User: The target is a methyltransferase from Alteromonadales: MKHTKLLAGITSVLISIGTTNVFAQSSDKDAIWQAVNNNPHRTEQEAKRDVYRNPEQVLRFFGIDEASAVGEVAPGGGWYTHILAPLLKEKGRYVGLQHNPAFYGKWPDWAKKLAAYPDTIKSAPDLYGSNAIGTWLPASEGLPVKEGSLDVVFIARTMHNWQNQGRLEDGLKQSRLILKGGGVLAIIQHREDENFAGDRDASSKRGRWKQSDLINVVESYGFKLAASSEVNANPKDTKNYEKGVWTLPPSLALKEKDKEVYTQIGESDRMTLKFVKVAL

The starting binder is: DNDDDVDDLFLWFMNAMENKKDLREFISYLRDALKGAEEAVKGSLEDIETGRMLVKLGKMIQKEFQANGGNVDFKEVEDLIKRLESLVA

A model of the two together, with the target as the first chain:
């Protein structure tokens, strides 16, 4: 049988017949699997967290693939960045949507760190690819990227920061504008007990959102919930900690004697919500 | 990894600076986290990356108290940062 040209020099997962020896790949070994499991940009310590975060299932749930244009909001230390950027660098596009330094003039070293983010991306084309950019969401003027240019805006574990920092309205409005028609707003957030007596300000100070509140707010900005997943739910998270969500791994706000208990709980209970952009 | 938490925790610190109760809660968190990380690194039971994250966060916070002219007693936290830094360097 004649070999066809391979598009990627990936390991022993191979193709042929109609996609064979190929071995074309089973879904288990596709580009998402490779970005999670066969990726030199991920450390062992990062990969140990997969049991709590299920990144392969998360990416598939949101409909992210190697050809997607994806904006990652508030990338932090890059736990998702080190999956998304390698996945997207050849056929898609990674856009880093960092906290905007213009809002943090009272915090000059923090603002300087944020302002360096675009150069960080430019300096690492092996990780990000040549089409990637770093920018800010919400932008101070205009939009972070061309209107309607992204397939997905991906927000992991930062919706409480948008509430607490006064960025929620502009963040959601601009997220909608930079998404294609039918584009996805992908939200992972620390979940609050639906019976929590406090308001949204109180839950956000604890680093959490009621799922009902988050759905109502996001839908009021020209989105509709298309699907939800319990893939990162954690029923062991009792949500009653004095130090909010930061009691749990990885942050571990522990007294020594309590550490084993909180390590056994694992990471926070998380909602996983797929919203689609709709006409206003 | 733990650097995700540095940004998130520093934003929590910024909000906590708005009132005494919230600041007291944050300082209690930081102290307990630094103590826990010191114990973990000595026992070889925990990832030292958490210790490095907390040193980075602690130094950022200490610098903000100095820059804002705050006279809040931060001595115990400063001593913990120094001890932990020497263990994870």
């Amino acid at each position: 049988m004649k070999h066809t040209k391979l598009l990627a020099g990936i390991t022993s997962v191979l193709i042929s017949i109609g996609t064979t020896n190929v071995f074309a790949q089973s879904s288990d070994k596709d580009a998402i699997w490779q970005a999670v499991n066969n990726n030199p940009h991920r450390t062992e310590q990062e990969a140990k967290r997969d049991v709590y975060r299920n990144p392969e299932q998360v990416l598939r749930f949101f409909g992210i693939d190697e050809a997607s244009a994806v904006g990652e909001v508030a990338p932090g230390g890059g736990w998702y960045t080190h999956i998304l950027a390698p996945l997207l660098k050849e056929k898609g596009r990674y856009v880093g949507l960092q906290h905007n330094p213009a809002f943090y003039g009272k915090w000059p070293d923090w603002a300087k760190k944020l302002a360096a983010y675009p150069d960080t991306i430019k300096s690492a084309p092996d990780l990000y690819g040549s089409n990637a950019i770093g920018t800010w969401l919400p932008a101070s003027e205009g939009l972070p990227v061309k209107e309607g240019s992204l397939d997905v805006v991906f927000i992991a574990r930062t919706m409480h920061n948008w509430q607490n920092q006064g960025r929620l309205e502009d963040g959601l409005k601009q997220s909608r504008l930079i998404l294609k028609g039918g584009g996805v707003l992908a939200i992972i957030q620390h979940r609050e007990d639906e019976n929590f007596a406090g308001d949204r300000d109180a839950s956000s100070k604890r680093g959490r959102w009621k799922q009902s509140d988050l759905i109502n707010v996001v839908e009021s900005y020209g989105f509709k919930l298309a699907a939800s997943s319990e893939v990162n739910a954690n029923p062991k998270d009792t949500k009653n900690y004095e130090k909010g969500v930061w009691t749990l791994p990885p942050s571990l706000a522990l007294k020594e004697k309590d550490k084993e208990v909180y390590t056994q709980i694992g990471e926070s209970d998380r909602m996983t919500l797929k919203f689609v952009k709709v006409a206003l | 990894d733990n650097d995700d938490d540095v940004d998130d925790l520093f934003l929590w610190f910024m909000n906590a600076m708005e009132n005494k109760k919230d600041l007291r809660e944050f300082i209690s968190y930081l102290r307990d986290a630094l103590k826990g990380a010191e114990e973990a690194v000595k026992g070889s039971l925990e990832d030292i990356e958490t210790g490095r994250m907390l040193v980075k966060l602690g130094k950022m916070i200490q610098k903000e108290f100095q820059a804002n002219g705050g006279n809040v007693d931060f001595k115990e936290v400063e001593d913990l940062i120094k001890r932990l830094e020497s263990l994870v360097a």

Advisor: All structures and binding effects here are predicted, not measured.

User: Does a binder with p.Asn2Asp, p.Phe10Leu, p.Met14Phe and p.Tyr29Phe hold on more tightly?

Advisor: Asn2 has no steady partner. On the target, Phe10 touches Trp107 and Trp110, Met14 both plus Tyr104, and Tyr29 touches Lys243, Trp246 and Ala253. The predicted grip stays similar, so the starting design stands. Asp2 pairs with target Arg49, perhaps offsetting Leu10 losing Trp107 and Phe29 losing Trp246.

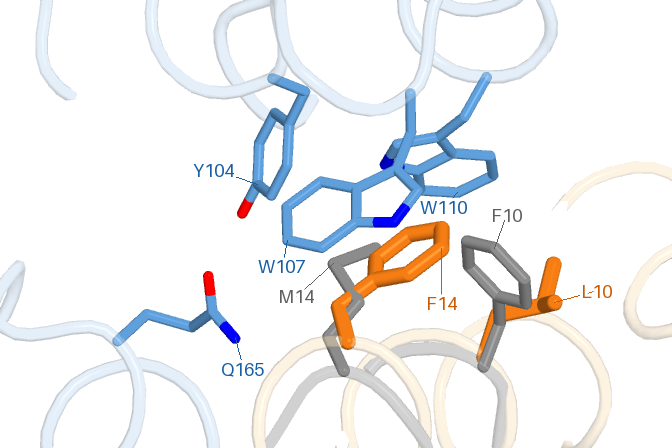
Mutations p.Met14Phe and p.Phe10Leu (old gray, new orange) with target Tyr104, Trp107 and Trp110 (blue). Dashes in these pictures mark polar contacts in a single prediction; the discussion ignores those that don't recur across predictions.

User: What's the effect of p.Leu9Phe, p.Glu49Asp and p.Glu64Asp?

Advisor: The original residues respectively touch target Trp246, Gln45 (faintly) and Trp107. The predicted effect is neutral, and nothing is kept. Asp64 retains Trp107, while Phe9 loses Trp246, apparently at little cost.

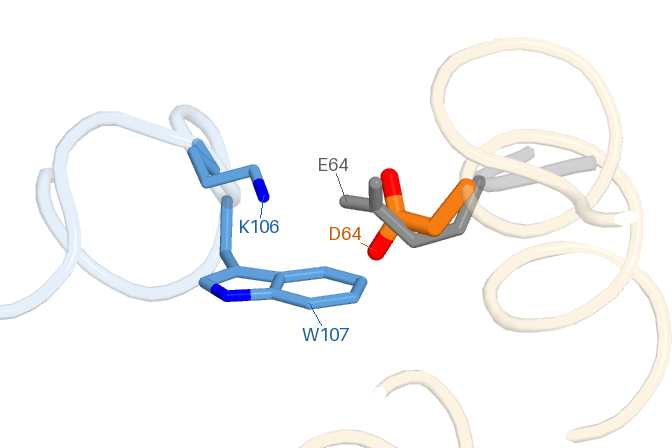
Mutation p.Glu64Asp with target Lys106 and Trp107.

User: What's the likely effect of p.Asp7Tyr, p.Ala40Gly and p.Ile48Thr?

Advisor: Asp7 contacts target Trp110 and Lys113, Ala40 grazes Lys259, and Ile48 has no steady partner. Binding is predicted to improve, making this the best design so far. Tyr7 lies against target Gly76 and Gly77, whose lack of side chains may suit a flat ring, though its contribution isn't isolated.

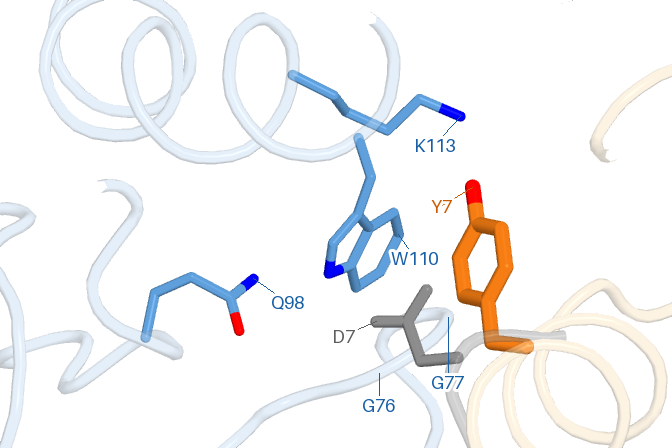
Mutation p.Asp7Tyr with target Gly76, Gly77, Trp110 and Lys113.

User: Tell me whether p.Phe10Leu, p.Met14Phe and p.Asn71Asp affect binding.

Advisor: Phe10 touches target Trp110, Met14 touches Tyr104, Trp107 and Trp110, and Asn71 lacks a partner. Predicted binding weakens sharply, so these are dropped. The replacements keep the same partners, leaving the loss unexplained.

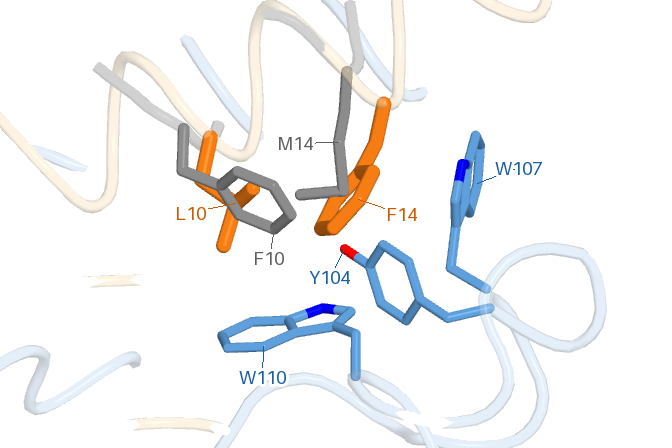
Mutations p.Met14Phe and p.Phe10Leu with target Tyr104, Trp107 and Trp110.

User: Do p.Asp4Lys, p.Glu39His and p.Glu64Asp tighten the grip?

Advisor: Asp4 forms a salt bridge with target Arg53 and hydrogen bonds with Gly77 and Gly78. Glu39 grazes target Lys255, and Glu64 contacts Trp107, Asp109 and Trp110. The modelled grip loosens, so none stays. Asp64 keeps its partners and His39 meets target Glu256. Lys4 finds new hydrogen bonds but loses the bridge and brings positive charge beside target Arg157, a plausible cost.

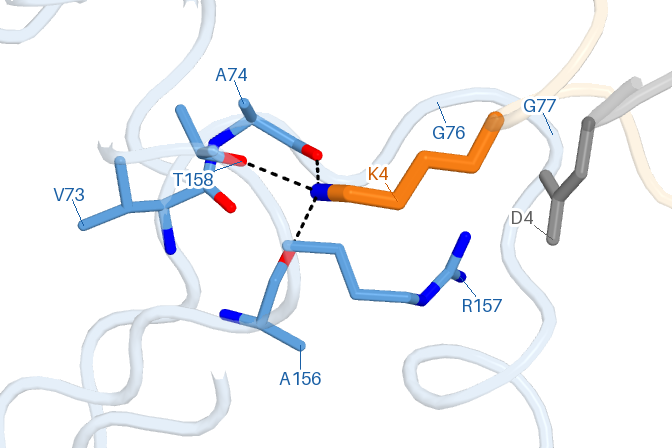
Mutation p.Asp4Lys with target Gly76, Arg157 and Thr158.

User: What effect do p.Asp4Leu, p.Leu11Glu, p.Gly40Ser and p.Lys63Leu have?

Advisor: The old residues' target partners include, respectively, Arg53, Asn161, Glu256 (faintly) and Asp109. The predicted effect is strongly negative, and the set is discarded. The binder shifts, and Glu11 hydrogen-bonds to target His99 and Tyr104. That may not repay partly burying a charge and losing Asp4's salt bridge.

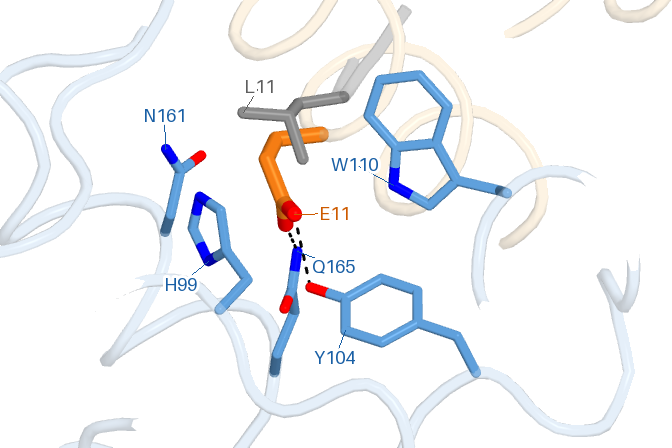
Mutation p.Leu11Glu with target His99, Tyr104 and Asn161.

User: What's likely with p.Leu11Ser, p.Asn19Glu, p.Tyr29Phe and p.Asp32Phe?

Advisor: Leu11 touches target Asn161, Asn19 grazes Lys205, Tyr29 rests on Lys243, Trp246 and Ala253, and Asp32 pairs with Lys243. A large binding loss is predicted, so nothing carries forward. The binder moves, Ser11 only brushes Asn161, and the other three lack steady contacts. Lost packing and charge pairing may both contribute.

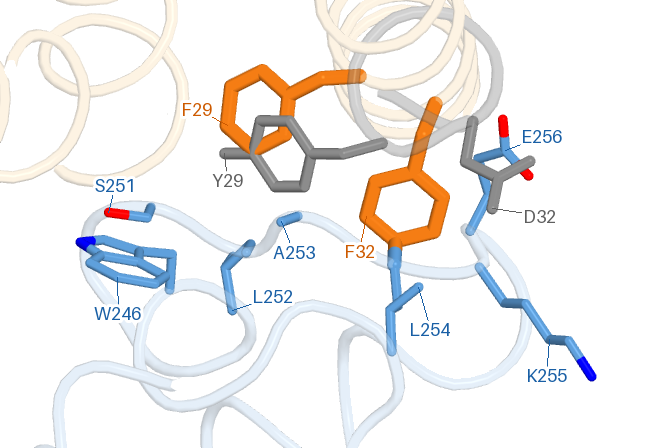
Mutations p.Tyr29Phe and p.Asp32Phe with target Trp246 and Ala253.

User: Tell me whether p.Met14Ile, p.Asp22Phe, p.Tyr29Ile and p.Thr50Leu matter.

Advisor: Met14 touches target Tyr104, Trp107 and Trp110, Asp22 pairs with Lys205, Tyr29 has the three partners just named, and Thr50 grazes Leu252. Computed binding weakens greatly, so these are dropped. Ile14 loses Trp110, Ile29 keeps only target Lys243, and the Lys205 bridge disappears, suggesting accumulated losses across two binder helices.

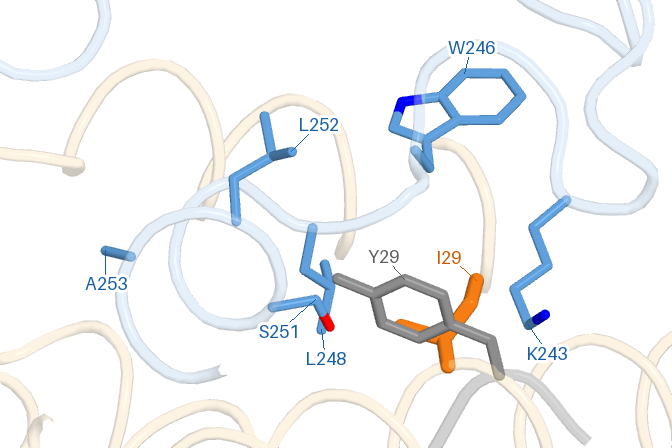
Mutation p.Tyr29Ile with target Lys243, Trp246 and Ala253.

User: Does a variant with p.Met17Ile, p.Tyr29Glu and p.Met53Ala hold on better?

Advisor: Met17 touches target Trp107, Tyr29 touches Lys243, Trp246 and Ala253, and Met53 touches Ser251. The predicted grip is far looser, and the variant is set aside. It cannot be placed reliably on the target, so contacts offer no explanation.

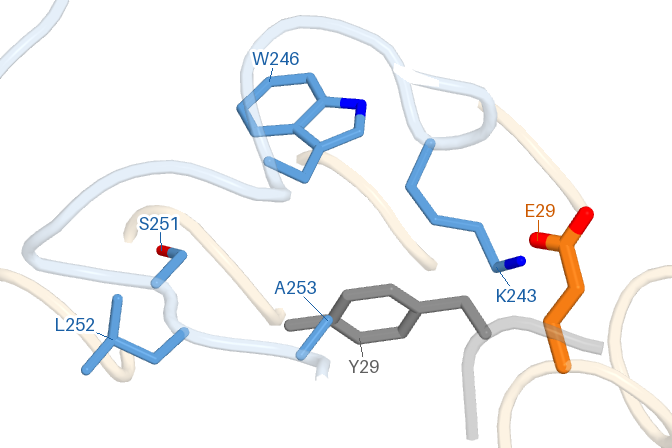
Mutation p.Tyr29Glu, overlaid on the earlier design's pose, with target Lys243, Trp246 and Ala253.

User: What's the effect of p.Met14Phe, p.Asn15Val and p.Arg83Tyr?

Advisor: Met14 sits among target Tyr104, Trp107 and Trp110, Asn15 brushes Asn161, Asn164 and Gln165, and Arg83 lacks a partner. The predicted effect is positive, making this the best design so far. Phe14 keeps all three aromatic partners, Val15 meets Asn164, and binder Asp8 gains hydrogen bonds to target His160 and Trp246. Ring packing may help, but Phe14 also appears in earlier trials without a gain, so credit goes to the combination.

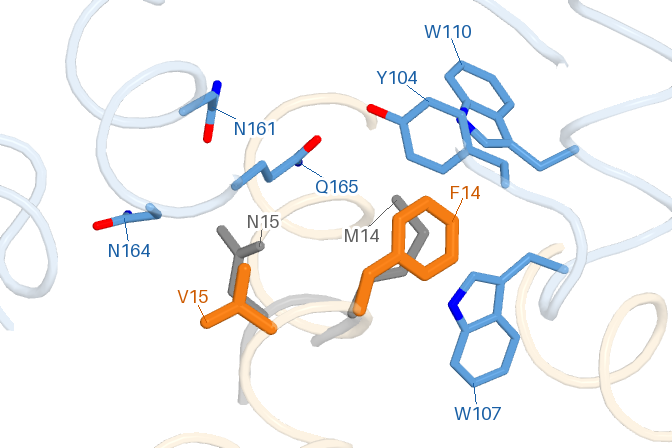
Mutations p.Met14Phe and p.Asn15Val with target Tyr104, Trp107, Trp110 and Asn164.

User: What's the likely effect of p.Phe14Leu, p.Asp22Gln and p.Tyr29Val?

Advisor: Phe14 occupies that aromatic cluster, Asp22 pairs with target Lys205, and Tyr29 touches Lys243, Trp246 and Ala253. No real change in binding is expected, and none is kept. Val29 loses Trp246, but Leu14 still reaches the cluster and Gln22 touches Lys205, perhaps preserving enough packing.

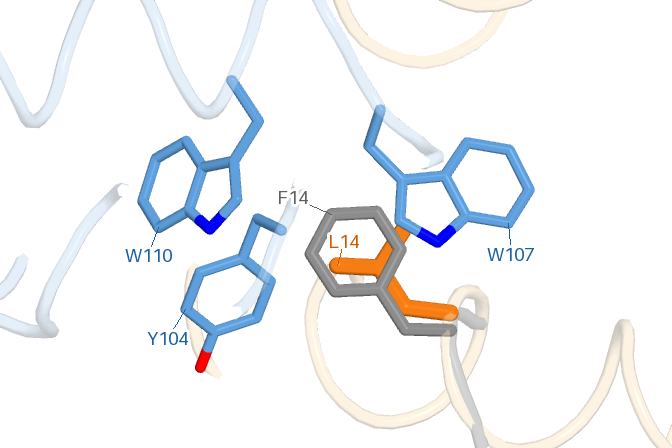
Mutation p.Phe14Leu with target Tyr104, Trp107 and Trp110.

User: Tell me whether p.Phe10Tyr, p.Leu11His, p.Tyr29Trp and p.Thr50Arg affect binding.

Advisor: Phe10 touches target Trp110, Leu11 touches His99, Tyr104 and Asn161, Tyr29 sits as before, and Thr50 hydrogen-bonds to Ser251. Predicted binding barely changes, so the best design so far stands. His11 hydrogen-bonds to target His99 and Tyr104, Trp29 to Trp246, and Arg50 pairs with Glu256. Binder Asp8 loses its hydrogen bonds, possibly cancelling those gains.

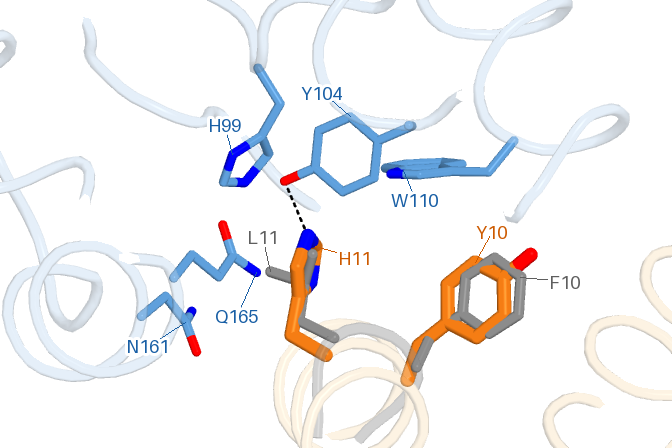
Mutations p.Leu11His and p.Phe10Tyr with target His99, Tyr104 and Trp110.

User: Do p.Phe10Leu, p.Gly70Glu, p.Asp73Asn and p.Glu76Asn give a tighter hold?

Advisor: Phe10 touches target Trp110; the others are loop residues without steady partners. The modelled hold tightens, making this the best design so far. Leu10 still touches Trp110 and the loop gains no partner, so contacts don't explain the improvement.

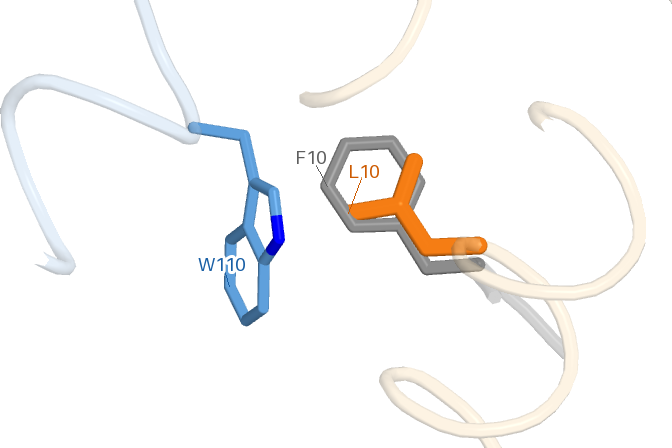
Mutation p.Phe10Leu with target Trp110.

User: What effect do p.Asp4Ala, p.Phe14Leu and p.Glu64His have?

Advisor: Asp4 pairs with target Arg53 and Arg157, Phe14 occupies the aromatic cluster, and Glu64 hydrogen-bonds to the backbone of Asp109 and Trp110. The predicted effect is strongly negative, so these are dropped. Ala4 loses both bridges, Leu14 loses target Tyr104, and His64 loses the Asp109 bond. Removing the acid beside the arginines probably contributes.

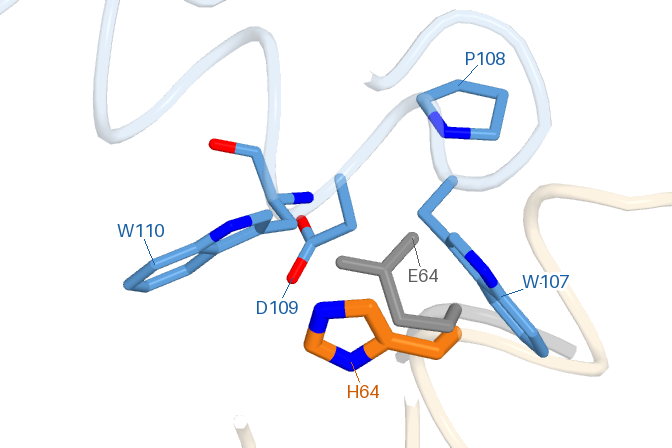
Mutation p.Glu64His with target Trp107, Asp109 and Trp110.

User: What's likely with p.Asp4Asn, p.Phe14Leu, p.Val15Ala and p.Gly36Pro?

Advisor: Asp4 and Phe14 sit as just described, Val15 grazes target Asn164 and Gln165, and Gly36 brushes Leu254, Lys255 and Lys259. A binding loss is predicted, and nothing carries forward. Asn4 hydrogen-bonds to target Gly77 and Gly78 but forms no salt bridges, suggesting charge matters. Pro36 meets Leu254 and Lys255 but may strain the binder's second helix.

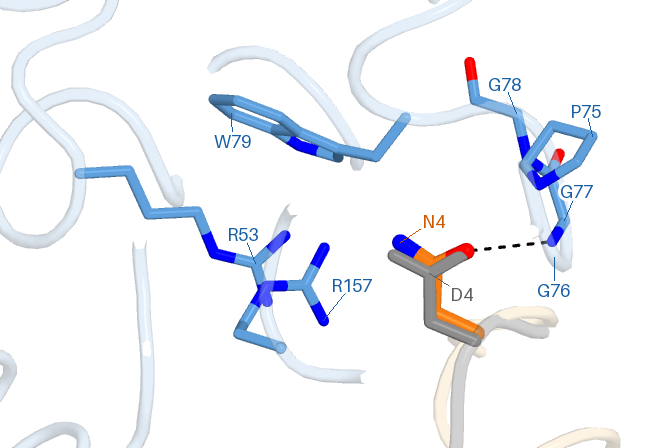
Mutation p.Asp4Asn with target Arg53, Gly77, Gly78 and Arg157.

User: Tell me whether p.Asp3Gln, p.Ser28Asp and p.Met60Trp change binding.

Advisor: Asp3 grazes target Gly77, Ser28 hydrogen-bonds to Lys243, and Met60 brushes Lys113. Computed binding weakens, so none stays. Trp60 rests against target Trp110 and Lys113, but losing Ser28's bond and binder Asp4's bridge to target Arg53 may outweigh that.

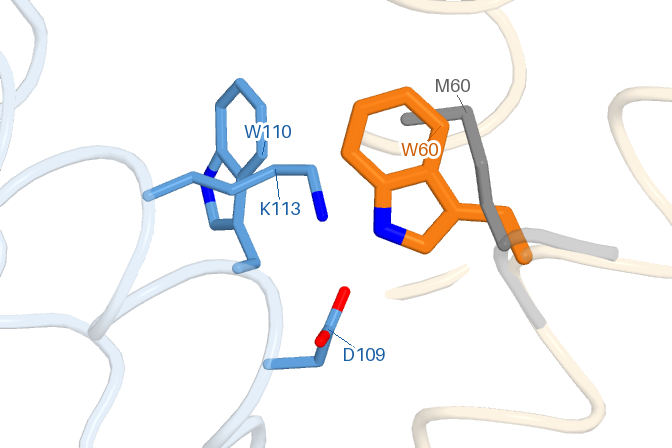
Mutation p.Met60Trp with target Asp109, Trp110 and Lys113.

User: Which design is best overall, and what does this target want?

Advisor: It carries p.Asp7Tyr, p.Phe10Leu, p.Met14Phe, p.Asn15Val, p.Ala40Gly, p.Ile48Thr, p.Gly70Glu, p.Asp73Asn, p.Glu76Asn and p.Arg83Tyr, and is predicted to bind far better than the start: DNDDDVYDLLLWFFVAMENKKDLREFISYLRDALKGAEEGVKGSLEDTETGRMLVKLGKMIQKEFQANGENVNFKNVEDLIKYLESLVA

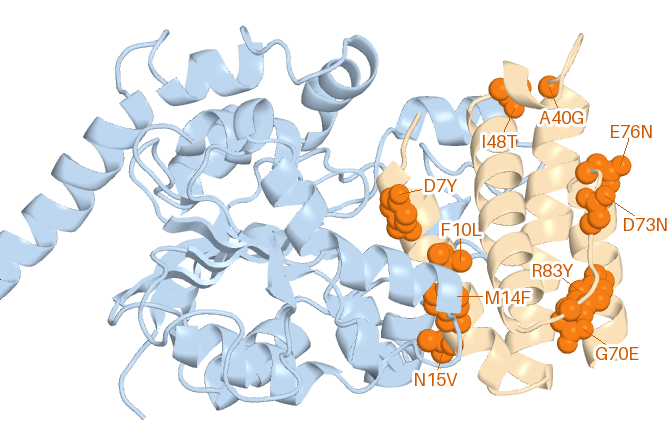
The final complex, with the target pale blue, the binder pale orange and mutated side chains as orange spheres.

The predictions favor an interface carried by the binder's first helix: acidic Asp4 beside target Arg53 and Arg157, Tyr7's ring against Gly76 and Gly77, and Asp8 hydrogen-bonding to His160, Asn161 and Trp246. Hydrophobic side chains at binder positions 10, 11, 13, 14 and 17 cover target Tyr104, Trp107 and Trp110. From the other helices, Tyr29 covers target Trp246, Asp22 and Asp32 pair with Lys205 and Lys243, and Glu64 bonds to the Asp109 and Trp110 backbone.

The predictions argue against replacing binder Asp4, since every such variant fares worse, and against shedding packing and salt bridges at several sites at once. Because mutations come in groups, each positional preference remains an inference.